User: The target is the protein component of ribonuclease P from Gemella: MKKEYRVKRSQDFDNIIRKKQSFANRQFVIYYQKNNLDHMRLGISVSKKLGKAFERNKIKRYIRETFKTRKELVKNYDIIVIARPGAKDMPFLEFGSSIDHVLKRSKLMKAKRS

The starting design is an 81-residue minibinder: QMEDLKEEFLEILDDVHEAAGDRKGLEKVVAHFNRWRTRFLAAVAQMKREGDPEAPFFFSMFKNMESAFLHDLSKAEALIQ

The two are predicted to dock like this:
Amino acid sequence: MKKEYRVKRSQDFDNIIRKKQSFANRQFVIYYQKNNLDHMRLGISVSKKLGKAFERNKIKRYIRETFKTRKELVKNYDIIVIARPGAKDMPFLEFGSSIDHVLKRSKLMKAKRS
Amino acid sequence: QMEDLKEEFLEILDDVHEAAGDRKGLEKVVAHFNRWRTRFLAAVAQMKREGDPEAPFFFSMFKNMESAFLHDLSKAEALIQ
């Protein structure tokens, strides 16, 4: 996932947190804010409770791969995705379903014909 | 240091969601937030002592993080029976 699609700056983090918009399922919590860009951006947090660095990096990689195919389908929002213990040891295909659930329930997917 | 503290804050927010409706769970989360708050403010104070021009920004960010925590905590507490 290219650098331009990443939430990295403390100012961007602050903007998202200040908005207080969130949604959670068993595997993920998302915090999100509409941005002024022509694309979405992604920040990823994986709790130290989910395992060692190797295990946490695997979860981060799965989240990045899931968003790689969705970045053109998501509205222009900055999104922080927090992996919860429920995501531990979850197969990659289930990451897709779970992330789609939080995105759809938060109305972050682009409309096809609206 | 600041990156680690931001990551820990996101863990605390997740813990609020996980403990929603659970009085004792939320008490533990509040205790964790208070310990984190002390460390975050100490880090901002250190930035001030070093003359870091970003110290006011990080103090402002702290206030936004505290506000977000209290917002989510209030929603989680409303679910206590």

Where do they meet?

Advisor: The binder's first and third helices lie across a target sheet and a neighboring helix. The target offers a largely nonpolar patch, including Phe13, Ile17, Tyr31, Ile80 and Ile82, bordered by serines and charged residues such as Asp14, Lys49 and Arg84. All structures and binding effects here are computed predictions, not laboratory measurements.

User: Take the starting design as the baseline. I claim K6F is a better predicted binder. Agree or disagree?

Advisor: Disagree; it is predicted to bind far worse. Binder Lys6 hydrogen-bonds to target Ser10 and rests against target Phe13. Phenylalanine cannot form that bond, which may matter, but the variant has no reliable placement on the target to inspect.

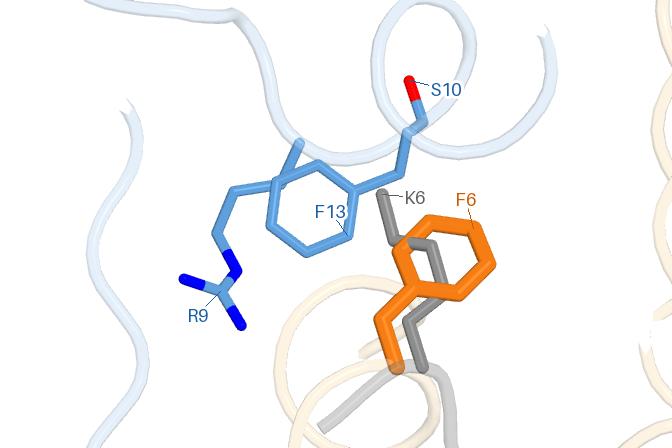
K6F, with the old side chain in gray, the new one in orange, and target Arg9, Ser10 and Phe13 in blue. Only one of the repeated predictions is pictured each time, with dashes for its possible hydrogen bonds; only those that persist from model to model count as bonds in the text.

User: Should I expect A68Y to leave binding intact, or change it?

Advisor: Expect a change for the worse. Binder Ala68 only grazes target Ile17 and Lys20, while tyrosine packs against both and target Tyr31. Despite some gains elsewhere, binder Glu7 and Leu10 lose target Ser45, and binder Phe9 loses target Ile17. The large ring may shift the first helix.

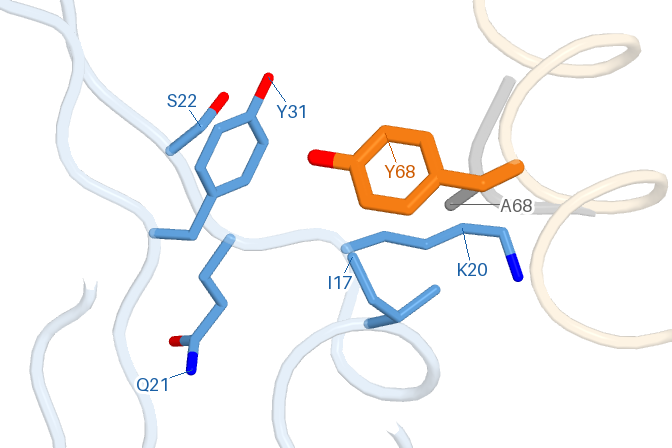
A68Y beside target Ile17, Lys20 and Tyr31.

User: Determine whether predicted binding rises after L13F/M61Y.

Advisor: No, it falls sharply. Binder Leu13 rests on target Tyr31, and binder Met61 on target Phe13 and Asp14. With both made aromatic, no dependable complex emerges. Crowding is plausible, but neither mutation can be singled out.

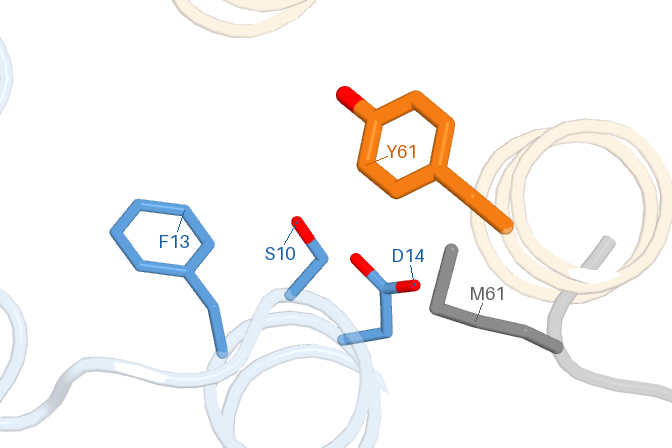
M61Y beside target Ser10, Phe13 and Asp14.

User: Is binding better after H17D, or not?

Advisor: It is predicted to be worse. Binder His17 packs against target Val29 and hydrogen-bonds to target Tyr31. Aspartate trades these for a salt bridge with target Arg84, while binder Glu7 and Leu10 lose target Ser45. The charge pair apparently does not cover the losses.

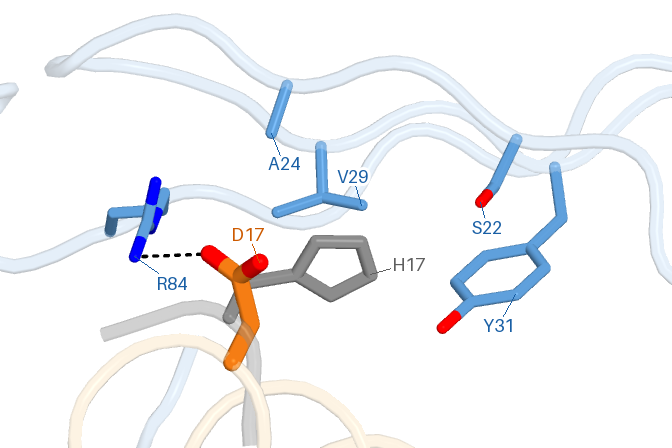
H17D among target Val29, Tyr31 and Arg84.

User: My claim is that L10F/F57S improves on the baseline. Do you agree?

Advisor: I disagree; modelled binding is far worse. Binder Leu10 sits among target Phe13, Ser45, Ile80 and Ile82, and binder Phe57 covers target Ser10, Gln11 and Asp14. The variant cannot be placed with confidence. Overfilling the first site or uncovering the second could be responsible.

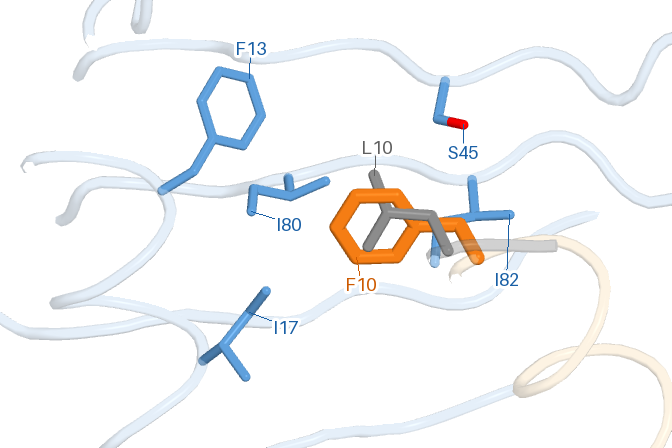
L10F among target Phe13, Ser45, Ile80 and Ile82.

User: Should I expect E11D/A68L to change binding?

Advisor: Yes, the prediction is far better, and this becomes the baseline. Binder Asp11 keeps glutamate's hydrogen bond to the backbone of target Lys48, and packs against that residue instead of target Ser47. Binder Leu68 settles against target Ile17, Lys20 and Tyr31, a surface alanine hardly reaches. Binder Glu18 also engages target Arg84 and Pro85, and target Ile17 gains binder Asn64 while losing binder Phe9.

Tyrosine at binder position 68 reaches the same partners yet fares worse, so reaching them is not enough. Leucine may fit more comfortably, but this step does not separate its effect from that of E11D.

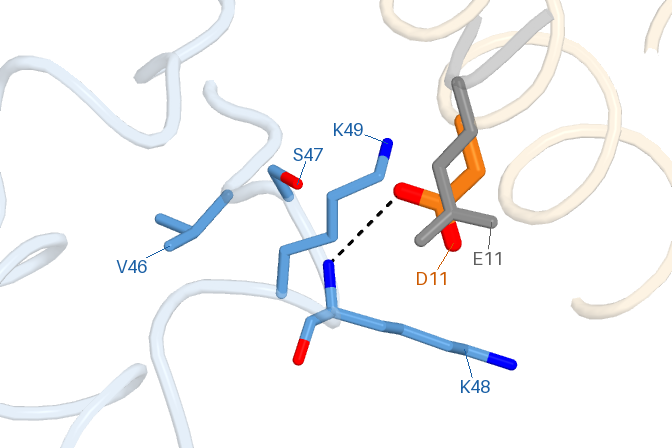
E11D beside target Ser47, Lys48 and Lys49.

User: From that baseline, does predicted binding rise after L10I?

Advisor: No, it drops steeply. Binder Leu10 touches target Phe13, Ser45 and Ile82. Isoleucine misses the serine, and binder Asp11 stops packing against target Lys48. The side chains are equally large, so branching nearer the backbone probably suits this site poorly.

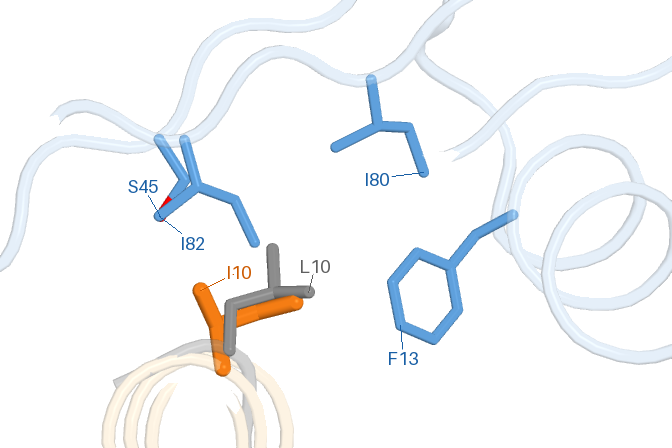
L10I with target Phe13, Ser45, Ile80 and Ile82.

User: Is binding better after L10Y, or not?

Advisor: No, it is computed to be far worse. Tyrosine keeps leucine's partners and adds target Ile80, and binder Asp14 gains packing against target Arg84, though binder Asp11 loses its packing against target Lys48. These contacts do not explain so large a drop. Accommodating a bulky ring and its hydroxyl may be costly.

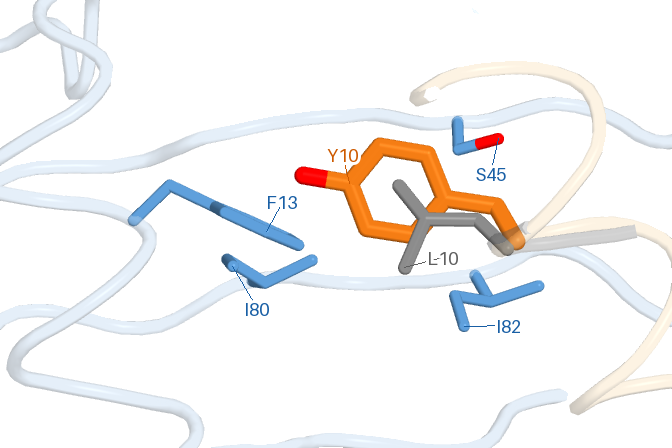
L10Y with target Phe13, Ser45, Ile80 and Ile82.

User: Suppose I call L13V/M61E a better predicted binder than the baseline. Agree or disagree?

Advisor: Disagree; its prediction is far worse, with no trustworthy bound arrangement. Valine shortens binder Leu13, which rests on target Tyr31. Glutamate replaces binder Met61 with a negative charge beside target Phe13 and Asp14. Lost packing or charge repulsion could each contribute.

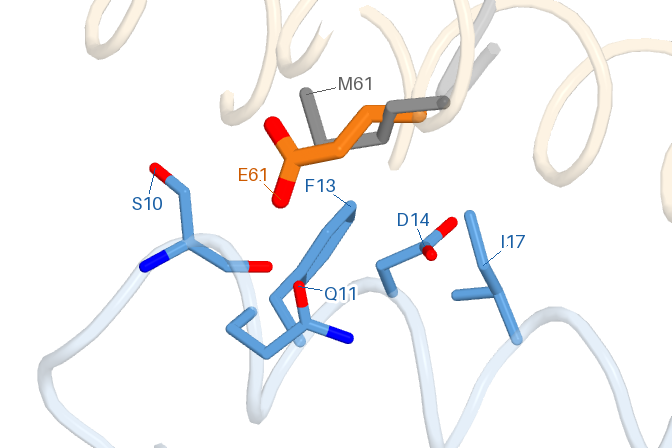
M61E, laid onto the earlier design's pose, near target Phe13, Asp14 and Ile17.

User: Would you expect F9M/L68W to leave binding intact?

Advisor: No, expect a large change for the worse. Binder Phe9 only brushes target Phe13, whereas binder Leu68 fits against target Ile17, Lys20 and Tyr31. Tryptophan may be too large there, but with paired mutations and no reliable complex, the cause stays open.

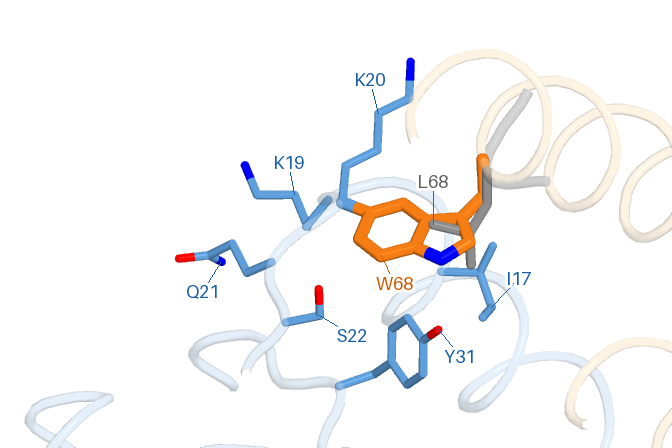
L68W near target Ile17, Lys20 and Tyr31.

User: Determine whether binding rises after E7L/D11F.

Advisor: No, predicted binding falls a long way. Binder Glu7 hydrogen-bonds to target Ser45, and binder Asp11 to the backbone of target Lys48. The new leucine merely skims target Ile44 and Ser45, while phenylalanine lies against target Val46 and Ser47. Nonpolar contact seems a poor substitute for those bonds.

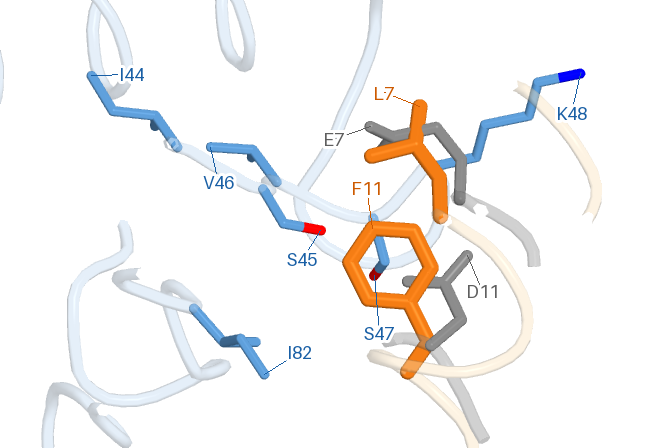
E7L/D11F along target Ile44, Ser45, Val46, Ser47 and Lys48.

User: Is binding better after F57Y/K75Y, or not?

Advisor: It is much worse in the prediction. Binder Tyr57 adds hydrogen bonds to the backbone of target Ser10 and Gln11 but gives up phenylalanine's contact with target Asp14. Binder Lys75 scarcely reaches target Ser22, and its replacement finds no lasting partner. Binder Asp11 also loses its packing against target Lys48. The blame cannot be divided between the mutations.

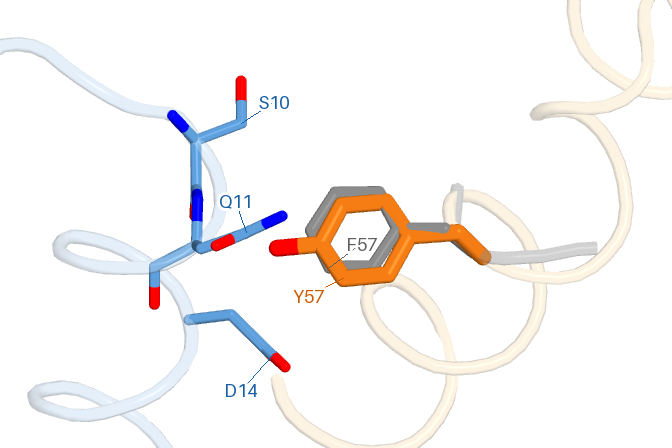
F57Y beside target Ser10, Gln11 and Asp14.

User: I claim E7I beats the baseline. Agree or disagree?

Advisor: Disagree; it is expected to bind worse. Binder Glu7's hydrogen bond to target Ser45 disappears, isoleucine makes no stable contact, and binder Asp11 no longer packs against target Lys48. That suggests a polar side chain suits this spot.

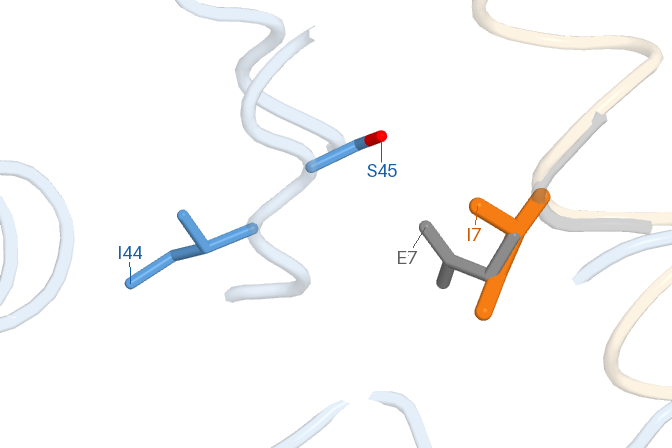
E7I near target Ile44 and Ser45.

User: Should I expect D14L to leave binding intact, or change it?

Advisor: Expect a change for the better, making this the new baseline. Binder Asp14 hydrogen-bonds to target Ser47 and forms salt bridges with target Lys49 and Arg84. Leucine instead packs against target Ile82 and Arg84, and binder Asp11 shifts its packing from target Lys48 to Ser47. Extending the nonpolar patch may be worth more than salt bridges that compete with water.

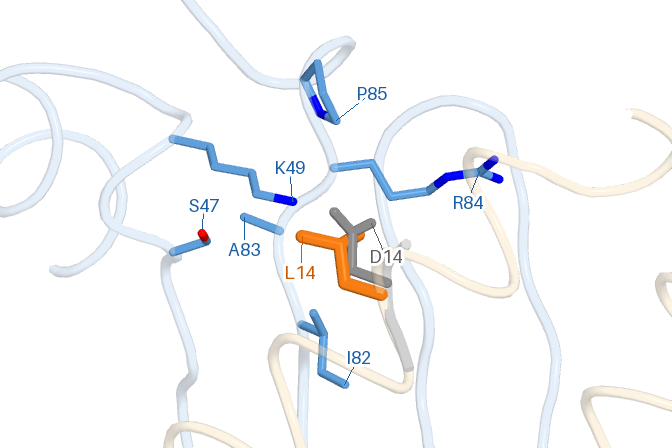
D14L among target Ser47, Lys49, Ile82 and Arg84.

User: Does predicted binding rise after D15I/E18R?

Advisor: No, it falls. Binder Asp15 pairs with target Lys49, while binder Glu18 pairs with target Arg84 and touches target Pro85. Isoleucine holds no steady contact, and arginine only grazes the like-charged target Arg84. Nearby contacts rearrange too, with binder Leu14 trading target Arg84 for Val29. Losing the charge match is a likely cause, though neither mutation is tested alone.

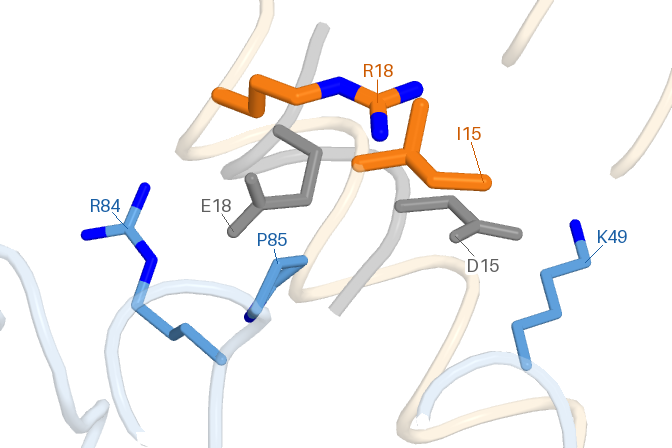
D15I/E18R near target Lys49, Arg84 and Pro85.

User: Is binding better after F9Y, or not?

Advisor: Not better; it is predicted to be about equal, so the baseline stays. Tyrosine packs against target Phe13, which binder Phe9 only brushes, but the closer contact brings no evident benefit.

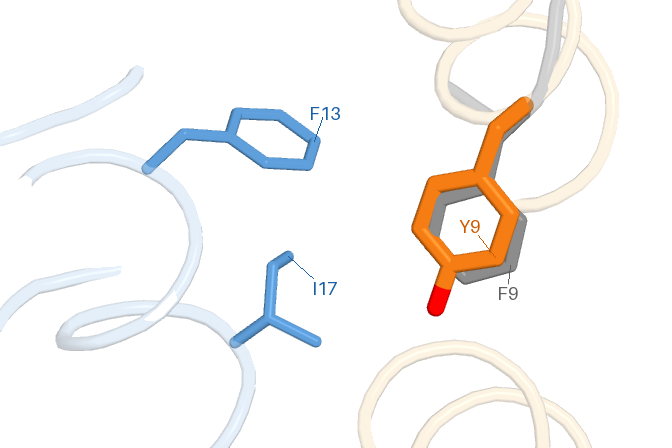
F9Y beside target Phe13 and Ile17.

User: My claim is that K6Q improves on the baseline. Do you agree?

Advisor: I disagree; modelled binding is about the same, and the binder keeps Lys6. Glutamine preserves both the hydrogen bond to target Ser10 and the packing against target Phe13. Taken with K6F, this suggests a flexible hydrogen-bonding side chain matters more than positive charge.

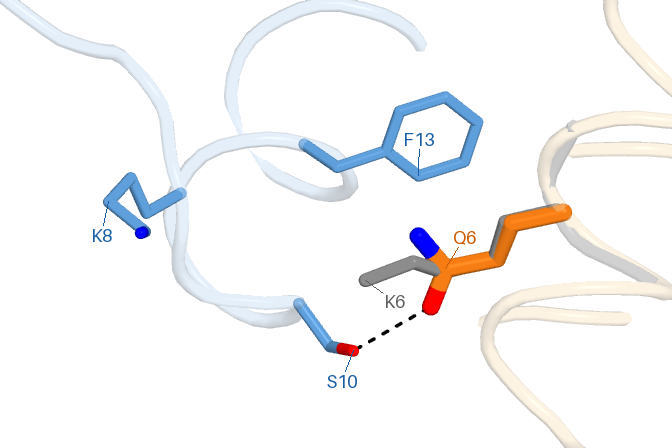
K6Q near target Lys8, Ser10 and Phe13.

User: Should I expect E3D to leave binding intact, or change it?

Advisor: Expect it to stay essentially intact, so the mutation is not carried forward. Binder Glu3 hardly reaches target Ser10, and the shorter aspartate has no persistent partner. There seems little to lose here.

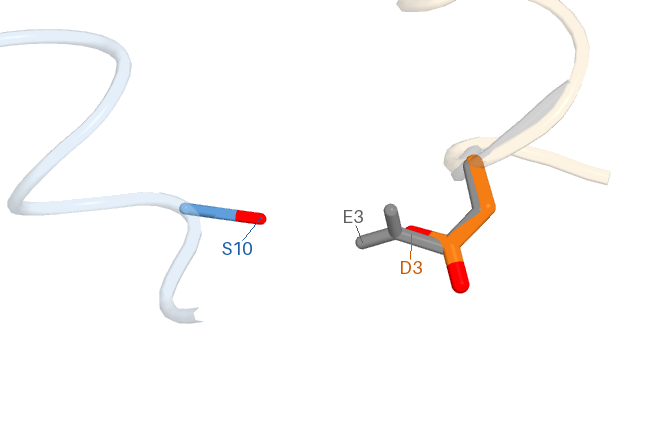
E3D near target Ser10.

User: Which design comes out best overall?

Advisor: The one carrying E11D/D14L/A68L, which has a confidently modelled interface and is predicted to bind far better than the start: QMEDLKEEFLDILLDVHEAAGDRKGLEKVVAHFNRWRTRFLAAVAQMKREGDPEAPFFFSMFKNMESLFLHDLSKAEALIQ

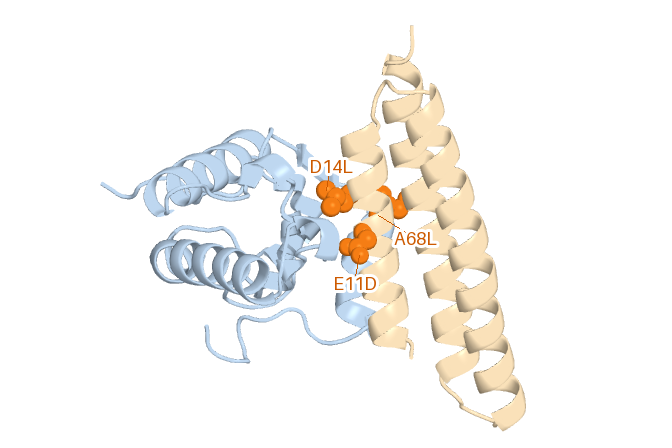
The final complex, with the target in pale blue, the binder in pale orange, and side chains that differ from the start as orange spheres.

User: What does this target want from a binder?

Advisor: The predictions favor medium-sized nonpolar side chains over the target's hydrophobic patch. The clearest cases are binder Leu10, preferred to isoleucine or tyrosine against target Phe13 and Ile82, and binder Leu14, preferred to aspartate beside target Ile82 and Arg84. Binder Leu68 is favored together with Asp11. Binder Leu13, Phe57 and Met61 also look worth keeping, though that evidence comes from paired mutations.

Around that core, the predictions favor polar partners: lysine or glutamine at binder position 6 for target Ser10, histidine at 17 near target Val29 and Tyr31, and acids at 15 and 18 facing target Lys49 and Arg84. Binder Glu7 is also preferred to isoleucine, although its bond to target Ser45 is not among the final contacts.

They argue against adding aromatic bulk at binder positions 6, 10 and 68, and against removing both acids that face the target's basic edge. Binder positions 3 and 9 tolerate conservative mutations. Overall, a side chain whose shape fits appears more valuable than one that simply touches more of the target.